Q: What are the target and the starting design?

A: The target is pyridoxamine 5-phosphate oxidase from Actinomycetes, possibly a single domain of it: MPGPMSPAGRAAFLAASHVAILSVAGADGRPPLSSPVFYHYEPGGDLTFFTNTQGRKTRKAELIAAAGAVTVTVQTEDMPYKYVTIEGSVVSSGPATPDAMKKIAERYMPAEYADGFVQGEFAHPESAPVLYTVRPQRWFSSDLSEEPA

The starting design is a 92-residue minibinder: DDDDIEEDFEYYMFLLALKAIEYLKKFKYLEEKGRKLSEKEKEELLEEAKEELEKLIEEFIEENGEGSPHFEEMLEKKKDGLMEQLEKLIKK

All structures and binding effects here are computed, not measured.

Q: What does the site look like?

A: The target offers a nonpolar surface around Pro36, Phe38, Tyr113 and Phe117, flanked by basic Arg56, Arg59 and Lys60 and by acidic Glu112 and Glu121. The binder meets it with helix 1, which holds the positions from 3 to 24, and helix 3, which holds those from 70 to 89. Mutations are always in the binder, and the starting design is the first baseline.

Q: Is binding lost with glutamate 7 to alanine plus phenylalanine 71 to tryptophan?

A: No, it is predicted to be preserved, and the baseline stays. Ala7 gives up a salt bridge to target Arg59, while Trp71 rests against target Arg56, where phenylalanine only grazed Gln54. The effects may cancel, or both may be small.

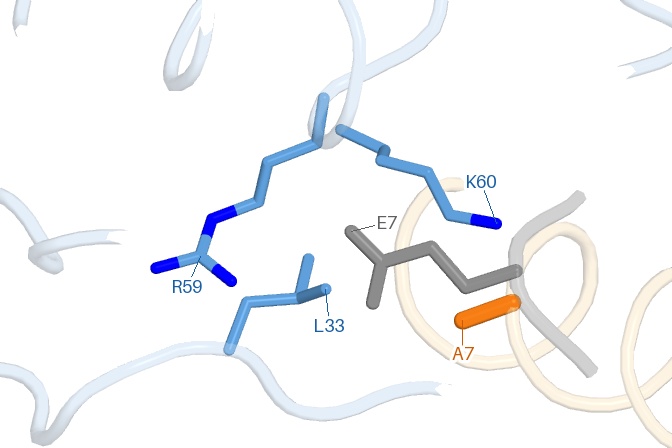
Glutamate 7 to alanine beside Leu33, Arg59 and Lys60, with the old side chain gray, the new one orange and target residues blue. Dashes in these pictures mark polar contacts in a single prediction; the text counts only contacts that most of the models share.

Q: After alanine 17 to threonine and phenylalanine 71 to arginine, does the binder bind more or less avidly?

A: More avidly, the predictions suggest, so this becomes the baseline. Thr17 lies against target Phe38 and Phe117 as alanine did, perhaps filling the space better. Arg71 finds no lasting partner, though binder His70 and Met74 now reach target Glu126. Neither mutation can be credited alone.

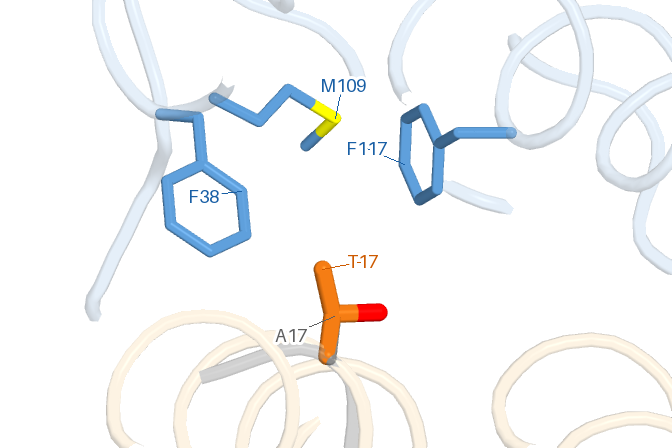
Alanine 17 to threonine, with target Phe38, Met109 and Phe117.

Q: How do glutamate 6 to aspartate and leucine 89 to glutamine affect binding strength?

A: Predicted strength is essentially unaffected, and neither is kept. Asp6 retains the salt bridge to target Arg56 and adds a hydrogen bond to Gln54. Gln89 stays against target Tyr113 and trades contact with Pro110 for a hydrogen bond to Glu112.

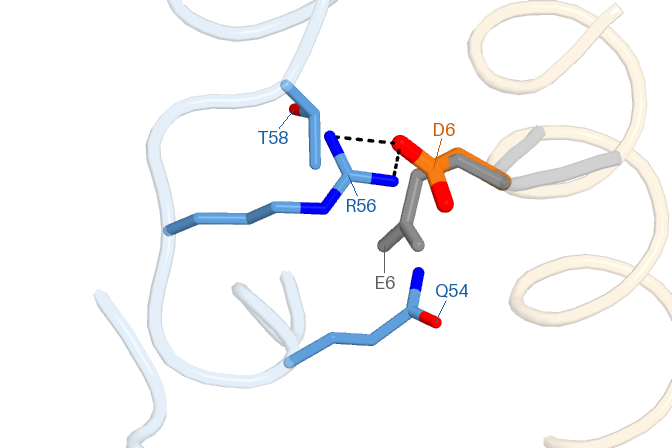
Glutamate 6 to aspartate, with target Gln54, Arg56 and Thr58.

Q: What is the expected affinity change for glutamate 10 to valine?

A: A predicted decrease, so Glu10 stays. The glutamate rests on target Thr53 and pairs with Lys60, whereas valine only brushes Asn52, Thr53 and Thr58. A short, nonpolar side chain probably lacks both the reach and the charge for this polar patch.

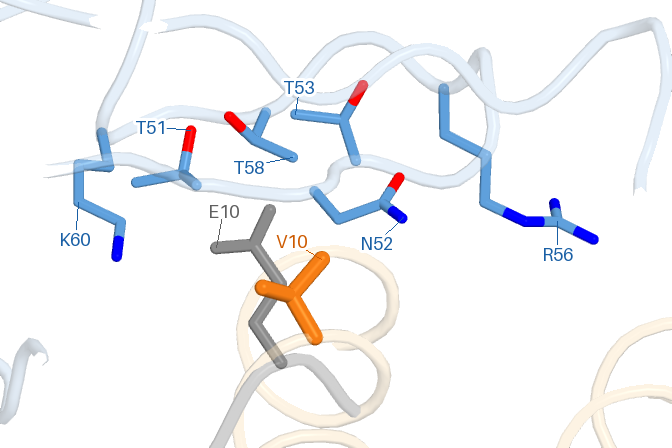
Glutamate 10 to valine, with target residues including Asn52, Thr53 and Lys60.

Q: If a variant with leucine 82 to serine and leucine 86 to phenylalanine were built, would it beat the baseline?

A: Probably not; they are modelled as even, and the baseline holds. Ser82 loses leucine's contact with target Phe117 and a backbone hydrogen bond involving Tyr113. Phe86 also eases away from that tyrosine. These contacts seem dispensable.

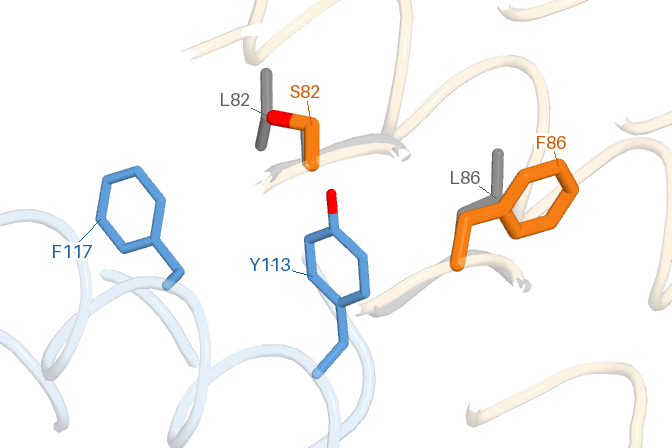
Leucine 82 to serine and leucine 86 to phenylalanine, with target Tyr113 and Phe117.

Q: Should glutamate 10 to tyrosine with glutamine 85 to arginine count as a gain-of-binding variant?

A: No, it is predicted to lose binding and is dropped. Tyr10 leans on target Asn52 and Thr53 but cannot form the Lys60 salt bridge. Arg85 keeps contact with target Tyr113 and Gly116 and adds Phe117. The valine result makes the missing glutamate the likelier cause, though Arg85 could contribute.

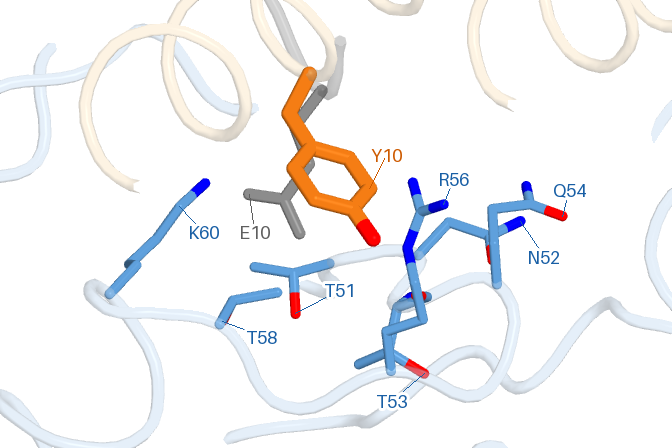
Glutamate 10 to tyrosine, with target residues including Asn52, Thr53 and Lys60.

Q: Is binding lost with phenylalanine 14 to isoleucine?

A: Yes, predicted binding declines, so Phe14 stays. Its ring spans target Val19, Pro36, Val37 and Phe38, while isoleucine reaches only Pro36 and Phe38. Binder Ile21 also slips off Phe38. This surface seems to need a broad side chain as well as a hydrophobic one.

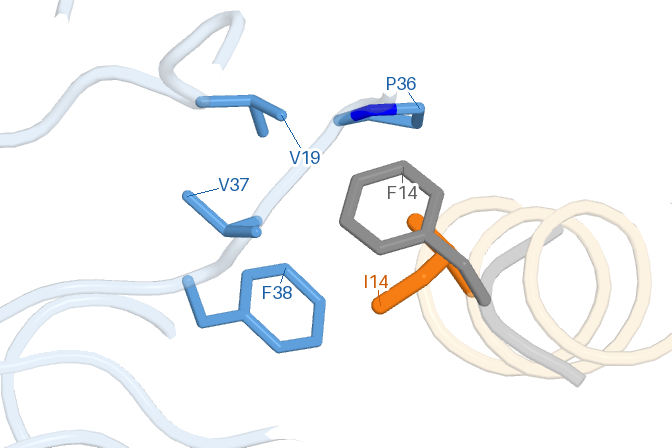
Phenylalanine 14 to isoleucine, with target Val19, Pro36, Val37 and Phe38.

Q: After glutamate 7 to histidine and lysine 77 to arginine, is binding more or less avid?

A: Apparently neither; modelled binding looks unchanged, as is the baseline. His7 still touches target Leu33 but loses the Arg59 salt bridge. Arg77 stays against target His124, adding a hydrogen bond to it and a salt bridge to Glu126. One ion pair may simply replace another.

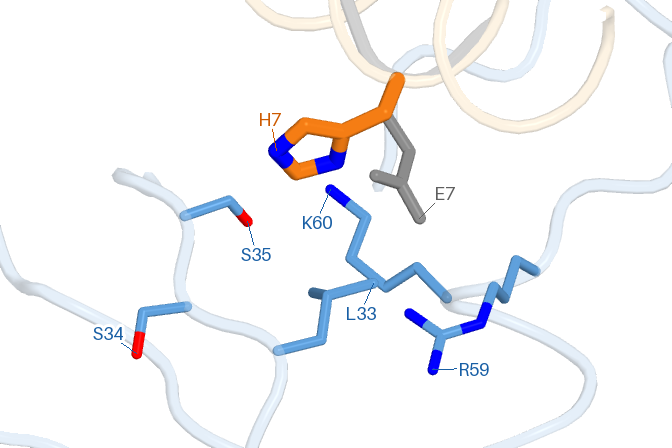
Glutamate 7 to histidine, with target residues including Leu33, Arg59 and Lys60.

Q: What is the impact of histidine 70 to arginine with leucine 82 to valine?

A: Computed binding strength is unaffected, and the pair is left behind. Arg70 turns a hydrogen bond with target Glu126 into a salt bridge, but sits near positive Arg56, which may offset that. Val82, like serine, loses target Phe117 and only skims Tyr113.

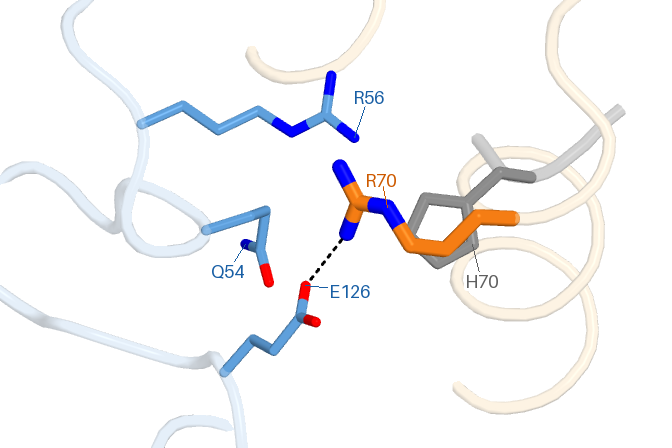
Histidine 70 to arginine, with target Gln54, Arg56 and Glu126.

Q: What affinity change is expected for glutamate 6 to valine plus lysine 77 to alanine?

A: None to speak of in the predictions, so neither carries forward. Val6 lies against target Gln54, Arg56 and Thr58, with a backbone hydrogen bond to Gln54. Its lost salt bridge to Arg56 passes to binder Asp3. Ala77 lets go of target His124, apparently at little cost.

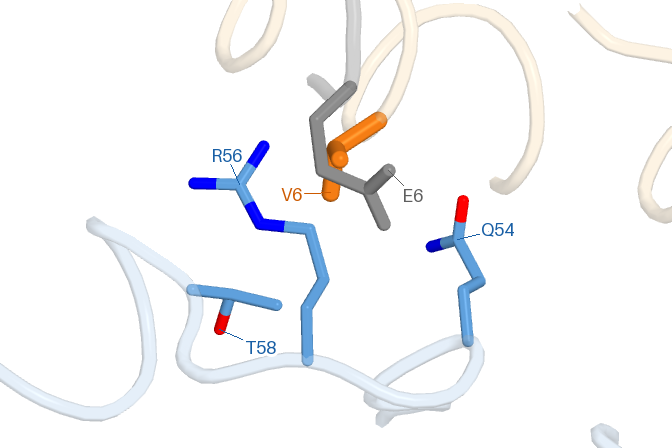
Glutamate 6 to valine, with target Gln54, Arg56 and Thr58.

Q: Would a variant with glutamate 6 to methionine and leucine 24 to glutamine beat the baseline?

A: Probably not; it is predicted to fall far short and is dropped. Met6 leaves target Arg56 and Thr58 for Thr53 and Gln54. Leu24 sat against target Tyr113, but glutamine only brushes it, Met109 and Pro110. Since position 6 tolerated valine, a polar group on this nonpolar patch is the likelier problem, though the two mutations are not separated.

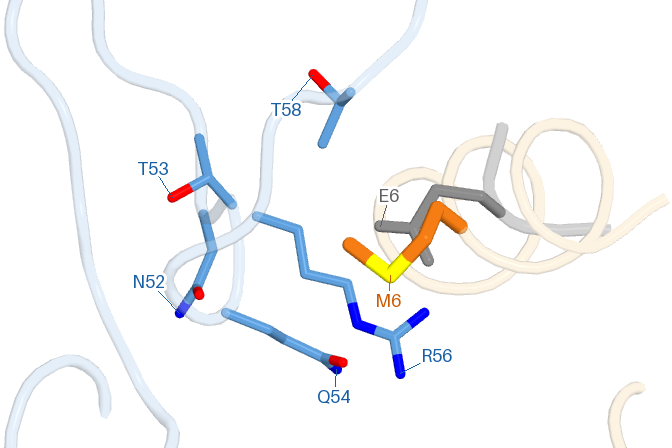
Glutamate 6 to methionine, with target residues including Thr53, Gln54 and Arg56.

Q: Is leucine 82 to arginine a gain-of-binding variant?

A: No, it loses binding in the model, and Leu82 stays. Arginine keeps contact with target Phe117 and gains a salt bridge to Glu121, but loses the backbone hydrogen bond involving Tyr113. The serine and valine variants lost that bond without harm, so a bulky charge beside the aromatic rings is the more plausible cause.

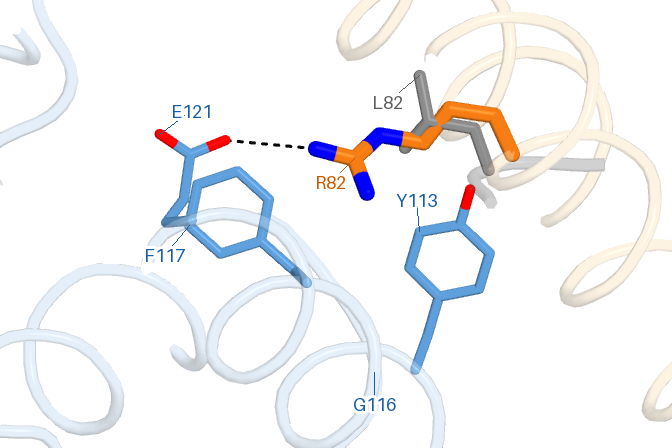
Leucine 82 to arginine, with target Tyr113, Gly116, Phe117 and Glu121.

Q: Is binding lost with glutamate 6 to glutamine?

A: No, it is predicted to be gained, making this the baseline. Gln6 keeps contact with target Thr58 and gives up the Arg56 salt bridge, which binder Asp2 takes over. Binder Glu7 switches from target Arg59 to Lys60. Similar shifts accompanied valine without a gain, so the contacts don't fully explain this.

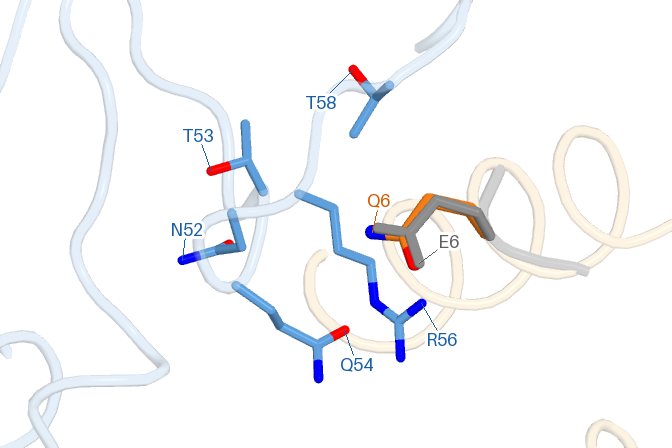
Glutamate 6 to glutamine, with target residues including Gln54, Arg56 and Thr58.

Q: After leucine 24 to valine and histidine 70 to aspartate, does the binder bind more or less avidly?

A: More avidly, by prediction, and both join the baseline. Val24 keeps a nonpolar group against target Pro110 and Tyr113. Asp70 loses histidine's hydrogen bond to target Gln54 and only just reaches Arg56, whose positive charge may suit it. Binder Met13 also settles onto target Asn52. Either mutation could be responsible.

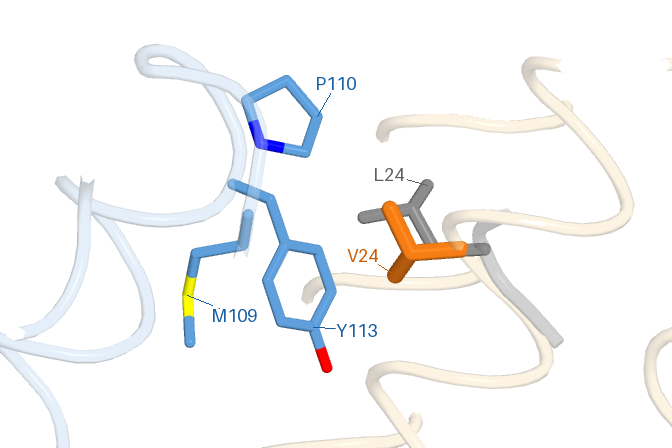
Leucine 24 to valine, with target Met109, Pro110 and Tyr113.

Q: How do methionine 74 to lysine and leucine 89 to valine affect binding strength?

A: It is predicted to be unaffected, so the baseline stands. Lys74 loses contact with target Ser127 but gains a hydrogen bond to the Gln54 backbone and a salt bridge to Glu126. Val89 touches target Tyr113 as well as Glu112. Binder Glu10 and Met13 leave target Asn52, perhaps offsetting these additions.

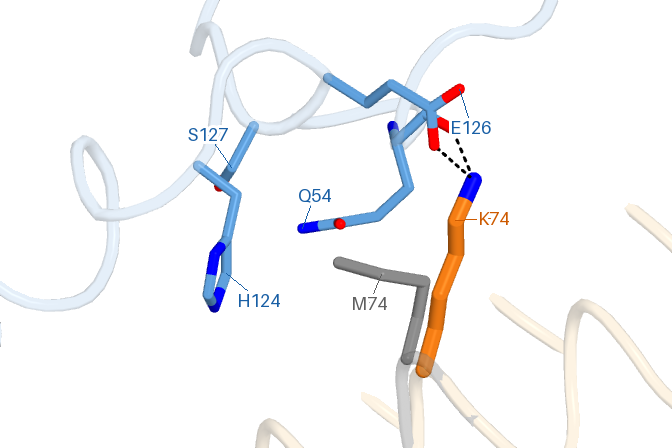
Methionine 74 to lysine, with target Gln54, His124, Glu126 and Ser127.

Q: What is the expected affinity change for glutamine 85 to asparagine?

A: Little or none is predicted, and Gln85 stays. The shorter amide still lies against target Tyr113 and Gly116 and adds a hydrogen bond to the Gly116 backbone. That bond may merely replace one to water.

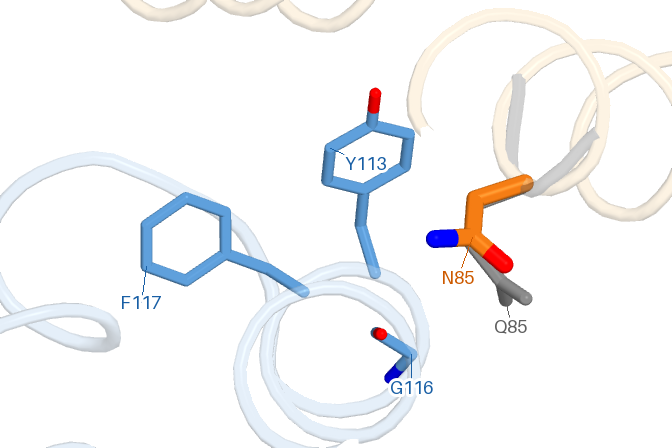
Glutamine 85 to asparagine, with target Tyr113, Gly116 and Phe117.

Q: Would lysine 77 to arginine together with glutamine 85 to asparagine beat the baseline?

A: Probably not; they are computed to be even, and neither is adopted. Arg77 adds a hydrogen bond to its contact with target His124, and Asn85 again bonds to the target's Gly116 backbone. Extra polar bonds here seem to bring little.

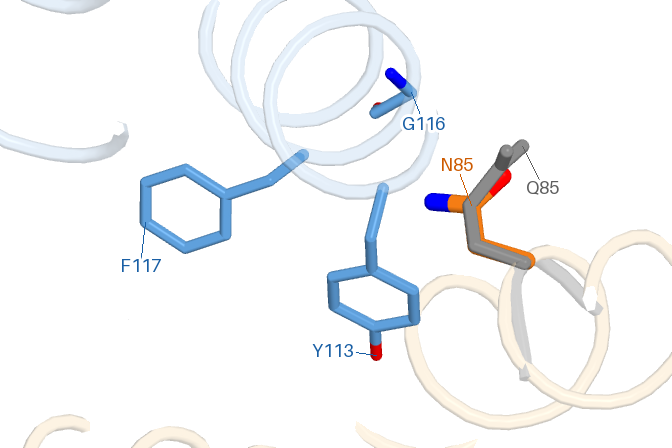
Glutamine 85 to asparagine in the double variant, with target Tyr113, Gly116 and Phe117.

Q: Should lysine 78 to leucine with leucine 89 to valine be considered a gain-of-binding variant?

A: No, it is predicted to lose binding and is set aside. Leu78 forfeits the salt bridge to target Glu121 and scarcely reaches it or Phe117. Val89 moves from target Glu112 to Tyr113. Because Val89 appeared in a neutral variant, losing Lys78 is the likelier cause.

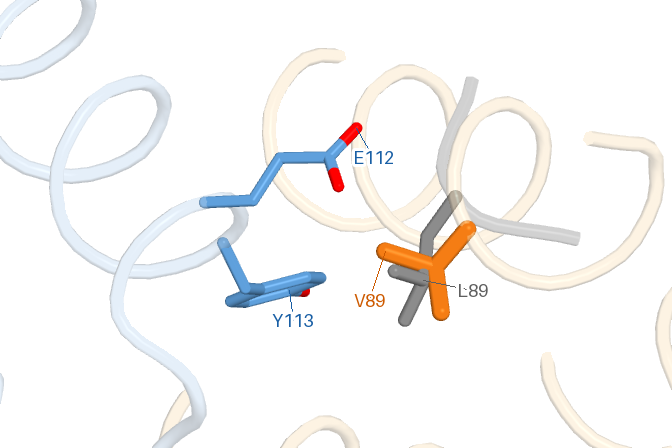
Leucine 89 to valine, with target Glu112 and Tyr113.

Q: Which design is best overall?

A: The one carrying glutamate 6 to glutamine, alanine 17 to threonine, leucine 24 to valine, histidine 70 to aspartate and phenylalanine 71 to arginine. It is predicted to bind far better than the start, with a confidently modelled interface: DDDDIQEDFEYYMFLLTLKAIEYVKKFKYLEEKGRKLSEKEKEELLEEAKEELEKLIEEFIEENGEGSPDREEMLEKKKDGLMEQLEKLIKK

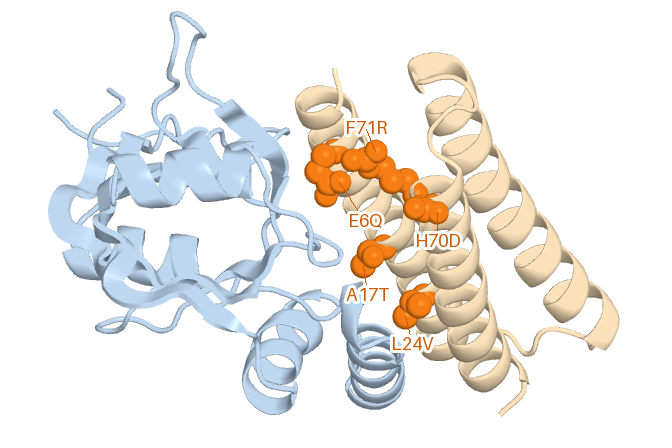
The final complex, with the target pale blue, the binder pale orange and side chains that differ from the start as orange spheres.

Q: What does this target want from a binder?

A: The predictions favor a largely nonpolar face on helix 1. Binder Phe14 spreads its ring over target Val19, Pro36, Val37 and Phe38. Binder Thr17, Leu18 and Ile21 gather around target Phe38, and a compact hydrophobe at 24 covers target Pro110 and Tyr113.

Around that face, they favor binder Glu10 opposite target Lys60, probably binder Lys78 opposite target Glu121, and neutral glutamine at 6. Asp70 and Arg71 belong to improved variants, but their separate worth is unknown. Positions 7, 74, 77, 85, 86 and 89 look more tolerant, and added polar bonds there bring no clear predicted gain.

The predictions argue against isoleucine at 14, removing the acid at 10 and arginine at 82, and less certainly against a polar side chain at 24 or a nonpolar one at 78.